# Tuning a minibinder against a Fusarium cupin

The target is a cupin 2 conserved barrel domain-containing protein from the fungus Fusarium oxysporum, possibly just one domain of it. Its site comprises an exposed strand, the loops around it and the N-terminal segment.

Target sequence: MDLKKILYDLPAPRLVRTGHSDNDLSVFVDDDAVPVHNSNAAPPFNDNVPQCPPGGVTFCTTDFLPGTQTPMHRTLTMDYCVVMSGEIVLVLDSGEEKVIREGDITLQQGVNHMWINRSQSTCWVAFIMVSSEKLITKNGEVLEETVLKT

Starting 84-residue binder: SSSENFKMTMMKQRGIRLPFNPDDPDGLELFTIIMVKLRSSDGEEYEAVGSSALEVLEKLKDDLSDDDLQRAADFFQEAAKEVR

Structure prediction before any mutation:
Amino acid sequence: MDLKKILYDLPAPRLVRTGHSDNDLSVFVDDDAVPVHNSNAAPPFNDNVPQCPPGGVTFCTTDFLPGTQTPMHRTLTMDYCVVMSGEIVLVLDSGEEKVIREGDITLQQGVNHMWINRSQSTCWVAFIMVSSEKLITKNGEVLEETVLKT
Amino acid sequence: SSSENFKMTMMKQRGIRLPFNPDDPDGLELFTIIMVKLRSSDGEEYEAVGSSALEVLEKLKDDLSDDDLQRAADFFQEAAKEVR
Repeated sequence: MDLKKILYDLPAPRLVRTGHSDNDLSVFVDDDAVPVHNSNAAPPFNDNVPQCPPGGVTFCTTDFLPGTQTPMHRTLTMDYCVVMSGEIVLVLDSGEEKVIREGDITLQQGVNHMWINRSQSTCWVAFIMVSSEKLITKNGEVLEETVLKT
Repeated sequence: SSSENFKMTMMKQRGIRLPFNPDDPDGLELFTIIMVKLRSSDGEEYEAVGSSALEVLEKLKDDLSDDDLQRAADFFQEAAKEVR
């Protein structure tokens, strides 16, 4: 059992990041896979670490291997998603679901939802989550972010 | 308790969290999250989350037989060919 060999096989996307030099010129400041020494914090659906910082943005990509599904959950965010390859099912708490295919875009406006890959291929999705204030429905109910146990 | 009972799925997420704080250049957080759901060959179900495949396997190693731990390791080796 040589567990250490497996870690070298998981790829990471390239991150190219810009910034400003000491004399205020536009420059590249990072161009490589980001080191793993940053926060290895709580699981993504944990009530101690929100998926999107309040007042901020999360930008990520996700690989959903065949058969993978998330818990049904809500985040207090506007979520902008594009399926970059494969397909995935977006399931809402109304019981409605839609297959989202390569090149399709979704906008999720603070909804309680689940992603499930029912296909035989990995689905690769880009997510931008923009923090929002609390959601108040037309019936006056305040919708809460889901608390998940892990 | 056959190998056909063993099942494993994975989500891998990698990205950045950007707080709006112009006075804190360290506010950018880079993250990797690997979440697995696993049914062992004897039918028990597990979940594990980590920032690497090694961390996930280390969290499972005391729960899984040596054969199932090898099956989980093989799953990650195959997944590496398909994820980005």

The binder's first strand pairs with the target's V57–L65 stretch, its second strand lies alongside, and its two helices meet the target's N-terminal segment. All structures and effects here come from computational prediction and may not reflect real binding.

Each mutant is compared with the parent, the best design so far. Target residues are always identified as such, and all others belong to the binder.

## R14D/I16V/L30N/L54D

Does swapping in R14D/I16V/L30N/L54D change the binder's hold? Not really, by prediction. On the first strand, D14 brings a like charge near target D63, and the K12 salt bridge to that residue disappears. N30 and D54 also give up hydrophobic contacts. Yet D14 and V16 still pair through their backbones with target T61 and F59, which may explain the tolerance.

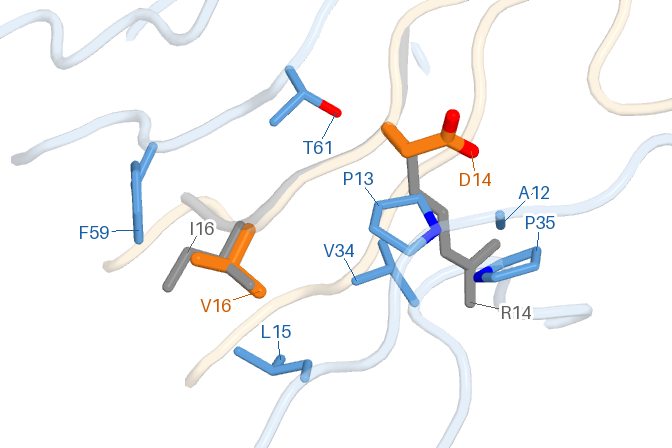
R14D and I16V near target P13, V34, F59 and T61, with old side chains gray, new ones orange and target residues blue. Here and below, any dashes link polar atoms that lie close in one sampled model; the discussion ignores those that don't recur across predictions.

## F20I/L54I/F75L

Would F20I/L54I/F75L make the binder stick better? No, predicted binding is worse. Loop residue I20 adds a backbone hydrogen bond to target G55, and I54 in the first helix trades target L3 for K4. In the second helix, L75 loses the contact phenylalanine makes with target L65, a plausible cost.

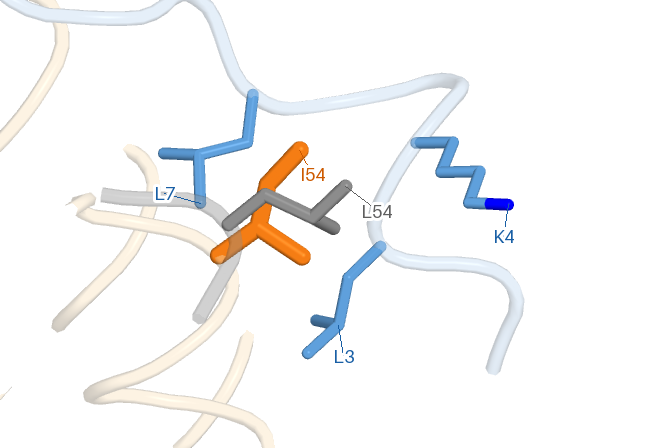
L54I beside target L3, K4 and L7.

## M10I/I33E/F76Y

How is binding affected by M10I/I33E/F76Y? Very negatively, in the model. I10 preserves methionine's contacts and Y76 gains target L10. On the second strand, E33 sets a carboxylate against target P43 and P44, whose rings cannot compensate a charge. That may hurt, as may F75 losing target L65.

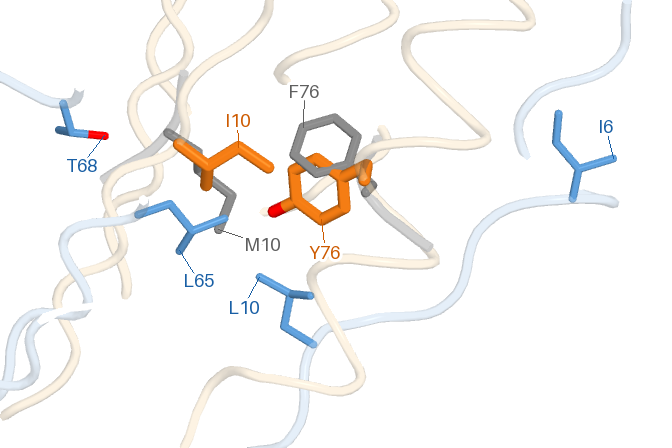
M10I and F76Y with target I6, L10, L65 and T68.

## K12I/R17Q/Q77E

Does K12I/R17Q/Q77E weaken or strengthen the association? It is predicted to do neither. I12 gives up the salt bridge to target D63 but keeps the backbone bond. Further along the strand, Q17 adds hydrogen bonds to target Q51 and T58, while E77 meets target Y8. Gains may offset losses, or the salt bridge may matter little.

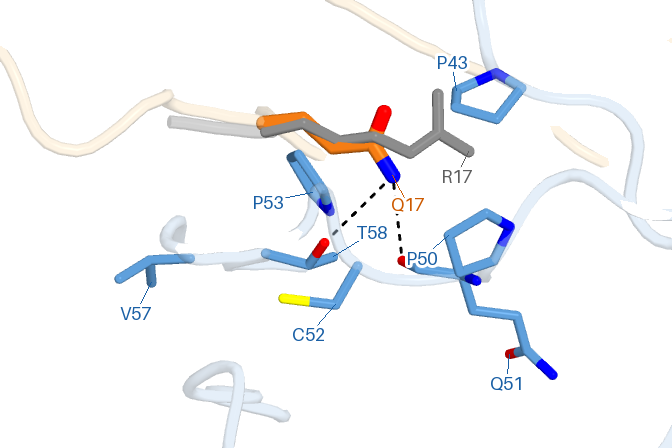
R17Q among target Q51, P53 and T58.

## G15N/L28K/S52A/L54F

With G15N/L28K/S52A/L54F, does the binder hold on any differently? Yes, its predicted hold falls sharply, and no reliable pose emerges. Loop residue L28 rests on target R17 in the parent, so lysine there could be repelled. N15 and F54 also add bulk near the target's strand and helix, respectively, leaving the cause uncertain.

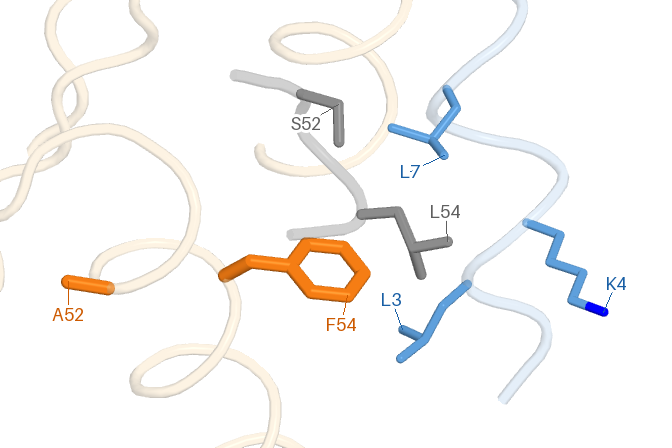
L54F and S52A near target L3, K4 and L7, with the mutant laid onto the parent's pose.

## G15Y/L30S/F76L/V83K

Is G15Y/L30S/F76L/V83K a stickier binder? No, it is expected to bind less well. Y15 reaches target P44, T58 and C60, and S30 exchanges packing on target V34 for hydrogen bonds. Near the C-terminus, K83 abandons valine's contacts with target P11 and D63, and K12 loses its salt bridge. The new contacts apparently fail to compensate.

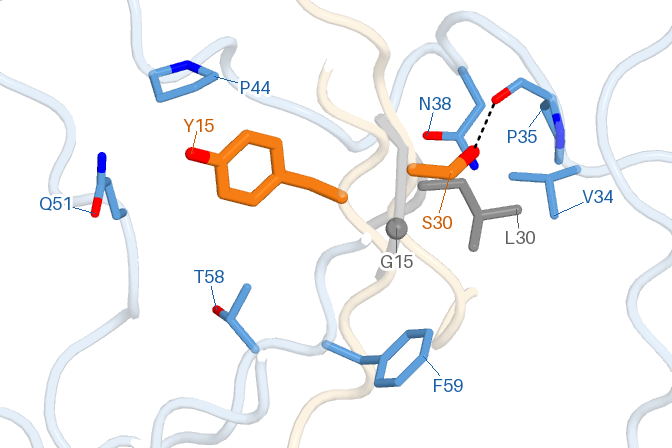
L30S and G15Y near target V34, P35, N38, P44 and T58.

## F31S/L57N/E58H

What does F31S/L57N/E58H do to binding? It badly damages predicted binding, leaving no dependable pose. In the parent, F31 covers target T58 and C60, and L57 in the first helix meets target L3. Small polar replacements probably strip hydrophobic cover from both patches and may also unsettle the binder's fold.

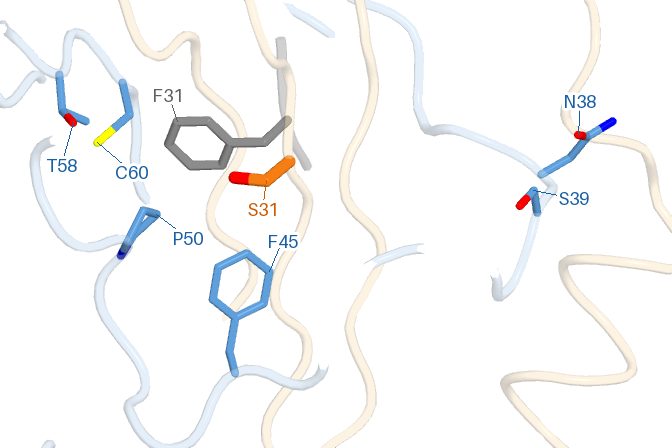
F31S near target F45, P50, T58 and C60.

## I16F/R17M/E82M

Is the association weaker or stronger with I16F/R17M/E82M? Neither, as modelled. F16 adds contact with target L15, M17 with target T58, and M82, ending the second helix, with target P66. Meanwhile L30 loses target V34. Extra hydrophobic contact does not automatically bring an improvement.

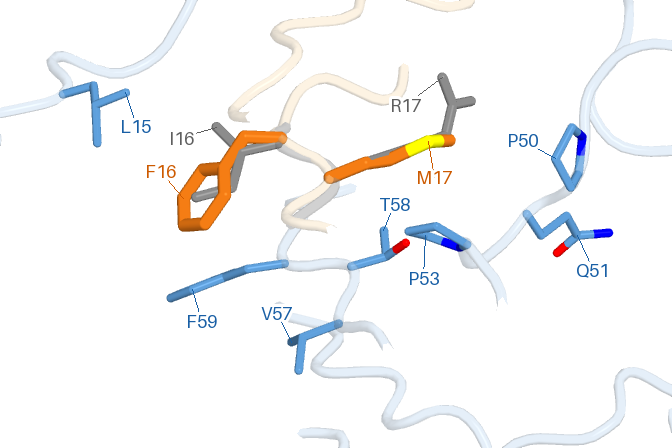
R17M and I16F near target L15, P53, T58 and F59.

## M10T/M11R/F75N

Does M10T/M11R/F75N alter the binder's grip? Yes, the predicted grip is far poorer, and the binder cannot be placed with confidence. The parent's M10 and F75 both touch target L65, while M11 lies on target T62 and F64. Making all three polar or charged likely dismantles a hydrophobic cluster.

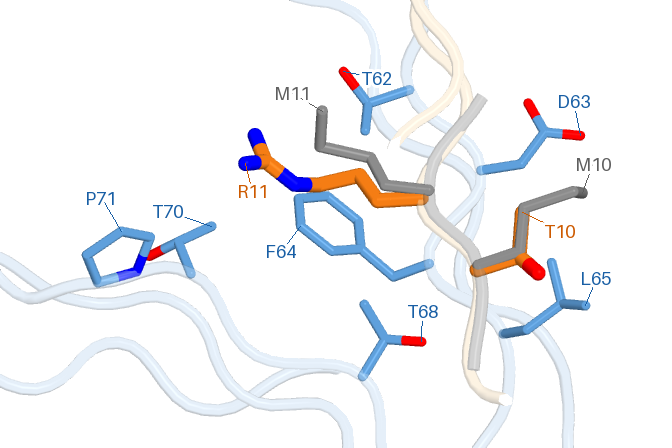
M11R and M10T near target T62, F64, L65 and T68.

## M35Q/V49L/F75L

Might M35Q/V49L/F75L help the binder stick? No, computed binding declines. Positions 35 and 49, on the second and third strands, have little target contact before or after. L75 again loses target L65. Two poorer mutants now share F75L, which casts suspicion on it, although neither isolates it.

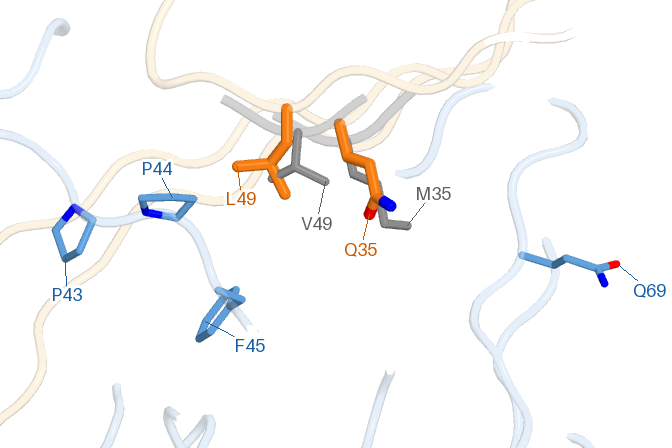
V49L and M35Q near target P43, P44, F45 and Q69.

## M10A/K12R/E29P

How does binding respond to M10A/K12R/E29P? Negatively, the model suggests. R12 retains the salt bridge to target D63. A10 keeps its backbone bonds but is too short to pack against target L65, a likely loss. P29 only grazes target N40, though proline could strain the second strand.

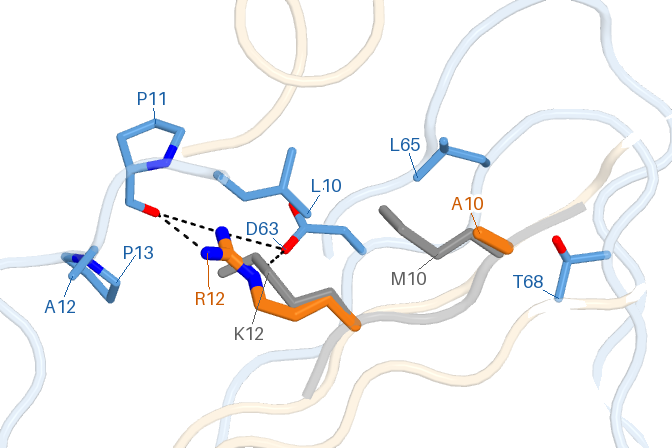
K12R and M10A near target L10, P11, D63, L65 and T68.

## F20Y/F31W/V83N

Does F20Y/F31W/V83N loosen or tighten the association? It is predicted to loosen it greatly. Y20 leaves target G55, and the larger W31 contacts target P44 in place of C60. N83 scarcely reaches target P11, and neighbouring R84 loses its bond to target D63. Poor fit at 31 and a loosened tail are both plausible causes.

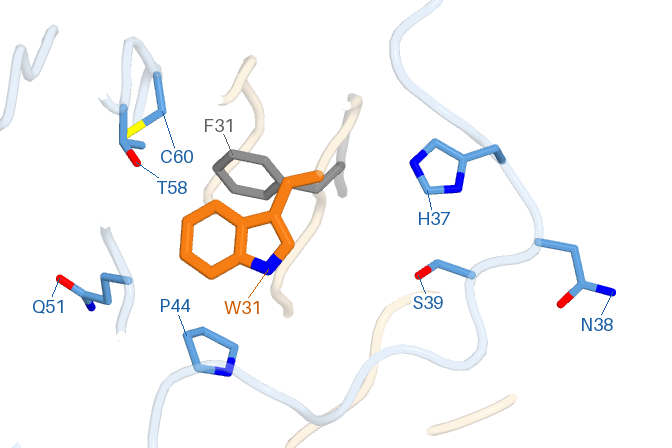
F31W near target P44, T58 and C60.

## Q13R/G15P/L30Q/S51M

If we introduce Q13R/G15P/L30Q/S51M, does the hold change? Not really, according to the prediction. R13 keeps glutamine's contacts and adds a hydrogen bond to target Q51, while M51 meets target H37. Q30 leaves target V34, and F31 loses target T58 and C60. P15 now touches target C60, perhaps standing in for the ring.

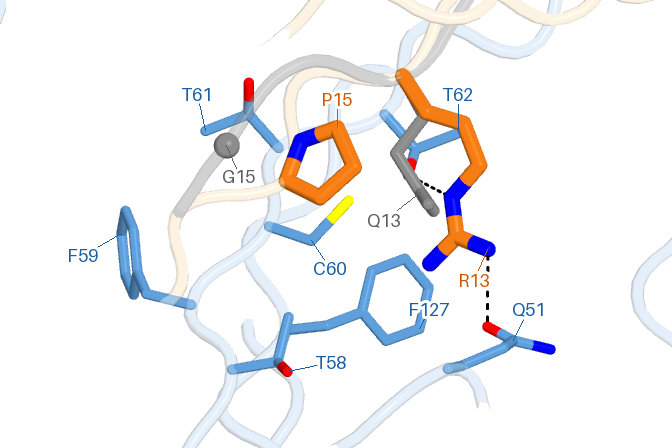
Q13R and G15P near target Q51, C60 and T62.

## E29Q/F75Y/F76M

Does E29Q/F75Y/F76M improve how well the binder sticks? No, predicted binding stays roughly where it is. Positions 29 and 76 remain largely out of contact. Unlike leucine, Y75 still reaches target L65, suggesting that an aromatic ring suits this spot.

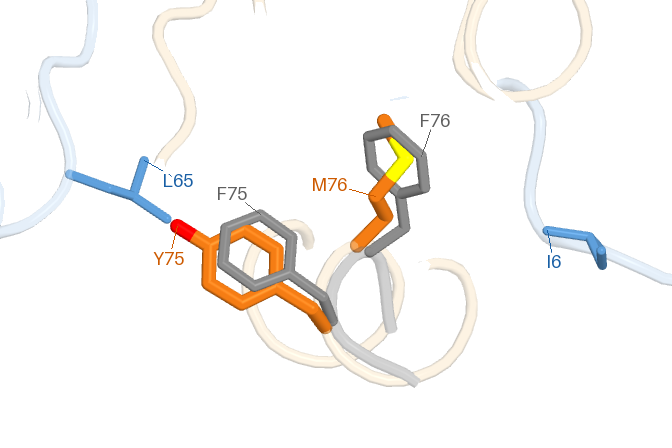
F76M and F75Y with target I6 and L65.

## M10I/L28A/M35I/A53L

What effect has M10I/L28A/M35I/A53L on binding? A negative one, by prediction. I10 and A28 keep their partners, I35 gains target P44 and F45, and L53 in the first helix gains target Y8, D9 and L10. R14 and L30 lose some contacts, but the changes offer no clear explanation. M10I has now appeared in two poorer mutants.

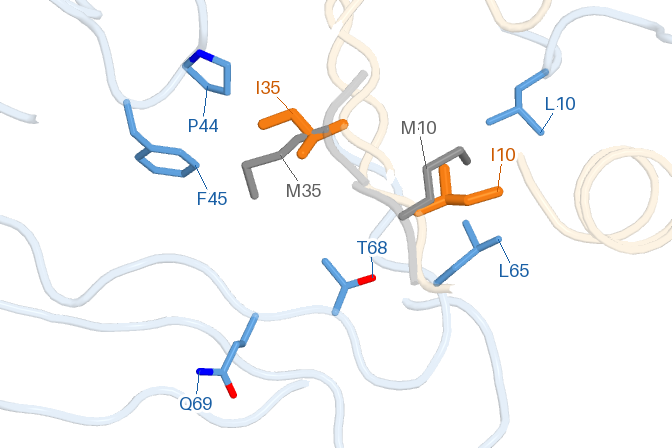
M10I and M35I with target P44, F45, L65 and T68.

## E29V/E58D/A73V/V83S

Does E29V/E58D/A73V/V83S strengthen the association or weaken it? It weakens it in the model. V29, D58 and V73 largely keep their old relationships with the target. S83 retains target P11 but loses target D63, and nearby E82 loses its hydrogen bond to target T122. The tail may need valine's nonpolar bulk.

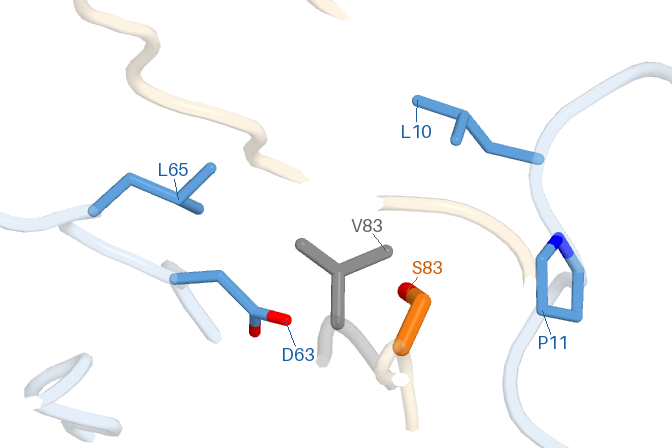
V83S near target L10, P11, D63 and L65.

## R17M/L28I/E29N/E82M

Does the binder hold on differently with R17M/L28I/E29N/E82M? Yes, it is predicted to hold on better, and this mutant becomes the parent. M17 extends from target P53 to P50 and T58, and M82 adds target P66, so flexible nonpolar chains now lie against proline rings. I28 stays on target R17, N29 brushes target N40, and I33 shifts from target P44 to V49 and P50. Both methionines give no gain when combined with I16F, so their companions evidently matter.

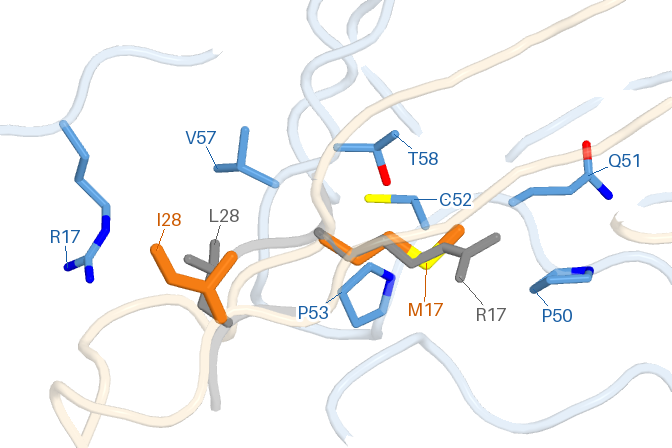
R17M and L28I near target R17, P50, P53 and T58.

## K12L/F20Y/A53F

Can K12L/F20Y/A53F make this new parent stick better? Yes, predicted binding improves, and these replacements are carried forward too. Where alanine hardly reaches, F53 packs against target Y8 and L10, and F76 and Q77 also engage that segment. L12 keeps only its backbone bond to target D63, while R14 takes over the salt bridge. Y20 makes no lasting contact. The aromatic packing is an appealing explanation, but it is not tested alone.

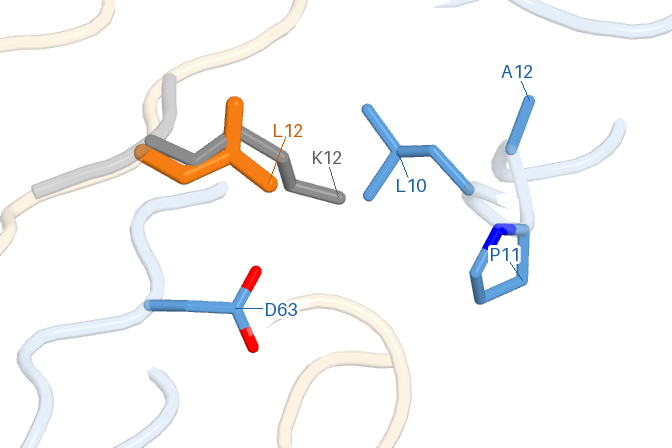
K12L beside target L10, P11, A12 and D63.

## G15S/L30I/Q77E/R84Y

How does binding fare with G15S/L30I/Q77E/R84Y? Much worse, by prediction, and the binder adopts a different pose. S15 pairs with target T61 and D63, implying a slipped strand register, and I30 moves from target V34 to L7. E77 loses target L7 and Y8, while Y84 leaves target D63 and W124 for T70 and H73. With so much movement, no single replacement can be blamed.

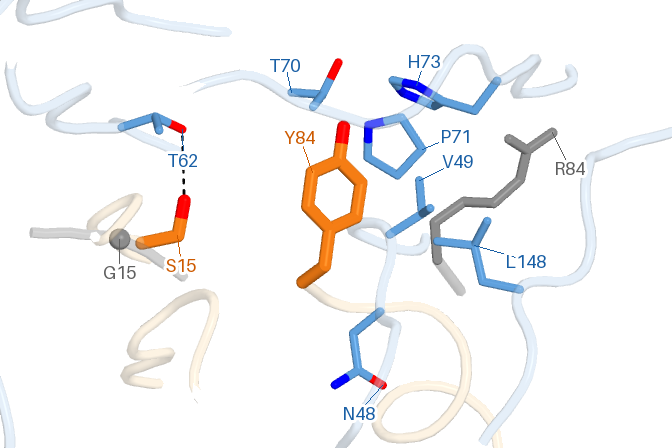
R84Y and G15S with target T62, T70 and H73, the parent laid onto the new pose.

## What the target wants

The best design carries K12L/R17M/F20Y/L28I/E29N/A53F/E82M. It is predicted to bind better than the start, with a confidently modelled interface.

Final sequence: SSSENFKMTMMLQRGIMLPYNPDDPDGINLFTIIMVKLRSSDGEEYEAVGSSFLEVLEKLKDDLSDDDLQRAADFFQEAAKMVR

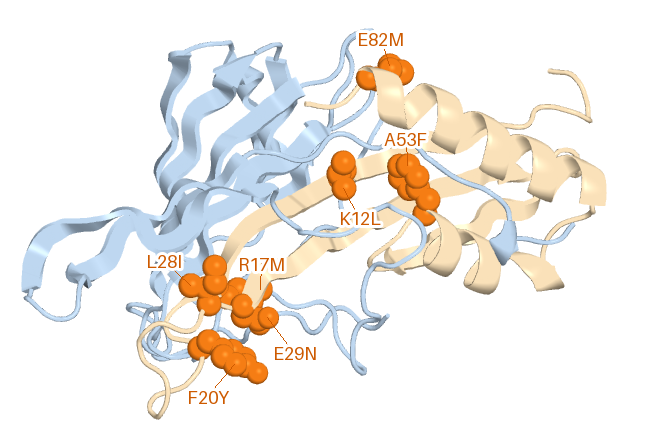
The final complex, with the target pale blue, the binder pale orange and side chains that differ from the start as orange spheres.

The predictions favor an intact strand pairing, with binder positions 10, 12, 14, 16 and 18 bonded through their backbones to target L65, D63, T61, F59 and V57. Side chains at 12, 14 and 16 can vary, and a salt bridge to target D63 appears optional.

Around that strand, they favor hydrophobic cover: methionines at 10 and 11 and an aromatic ring at 75 over target F64 and L65, phenylalanine at 31 by target T58 and C60, and valine at 83 against target P11. The improved designs add methionines at 17 and 82 against target prolines, and phenylalanine at 53 against target Y8 and L10. They retain nonpolar residues at 28, 33 and 57.

The predictions disfavor mutants that shrink or polarize the cluster around target L65, replace F31 or V83, put charge at 28 or 33, or shift the strand register. Because every mutant combines several replacements, these preferences remain inferences about individual positions.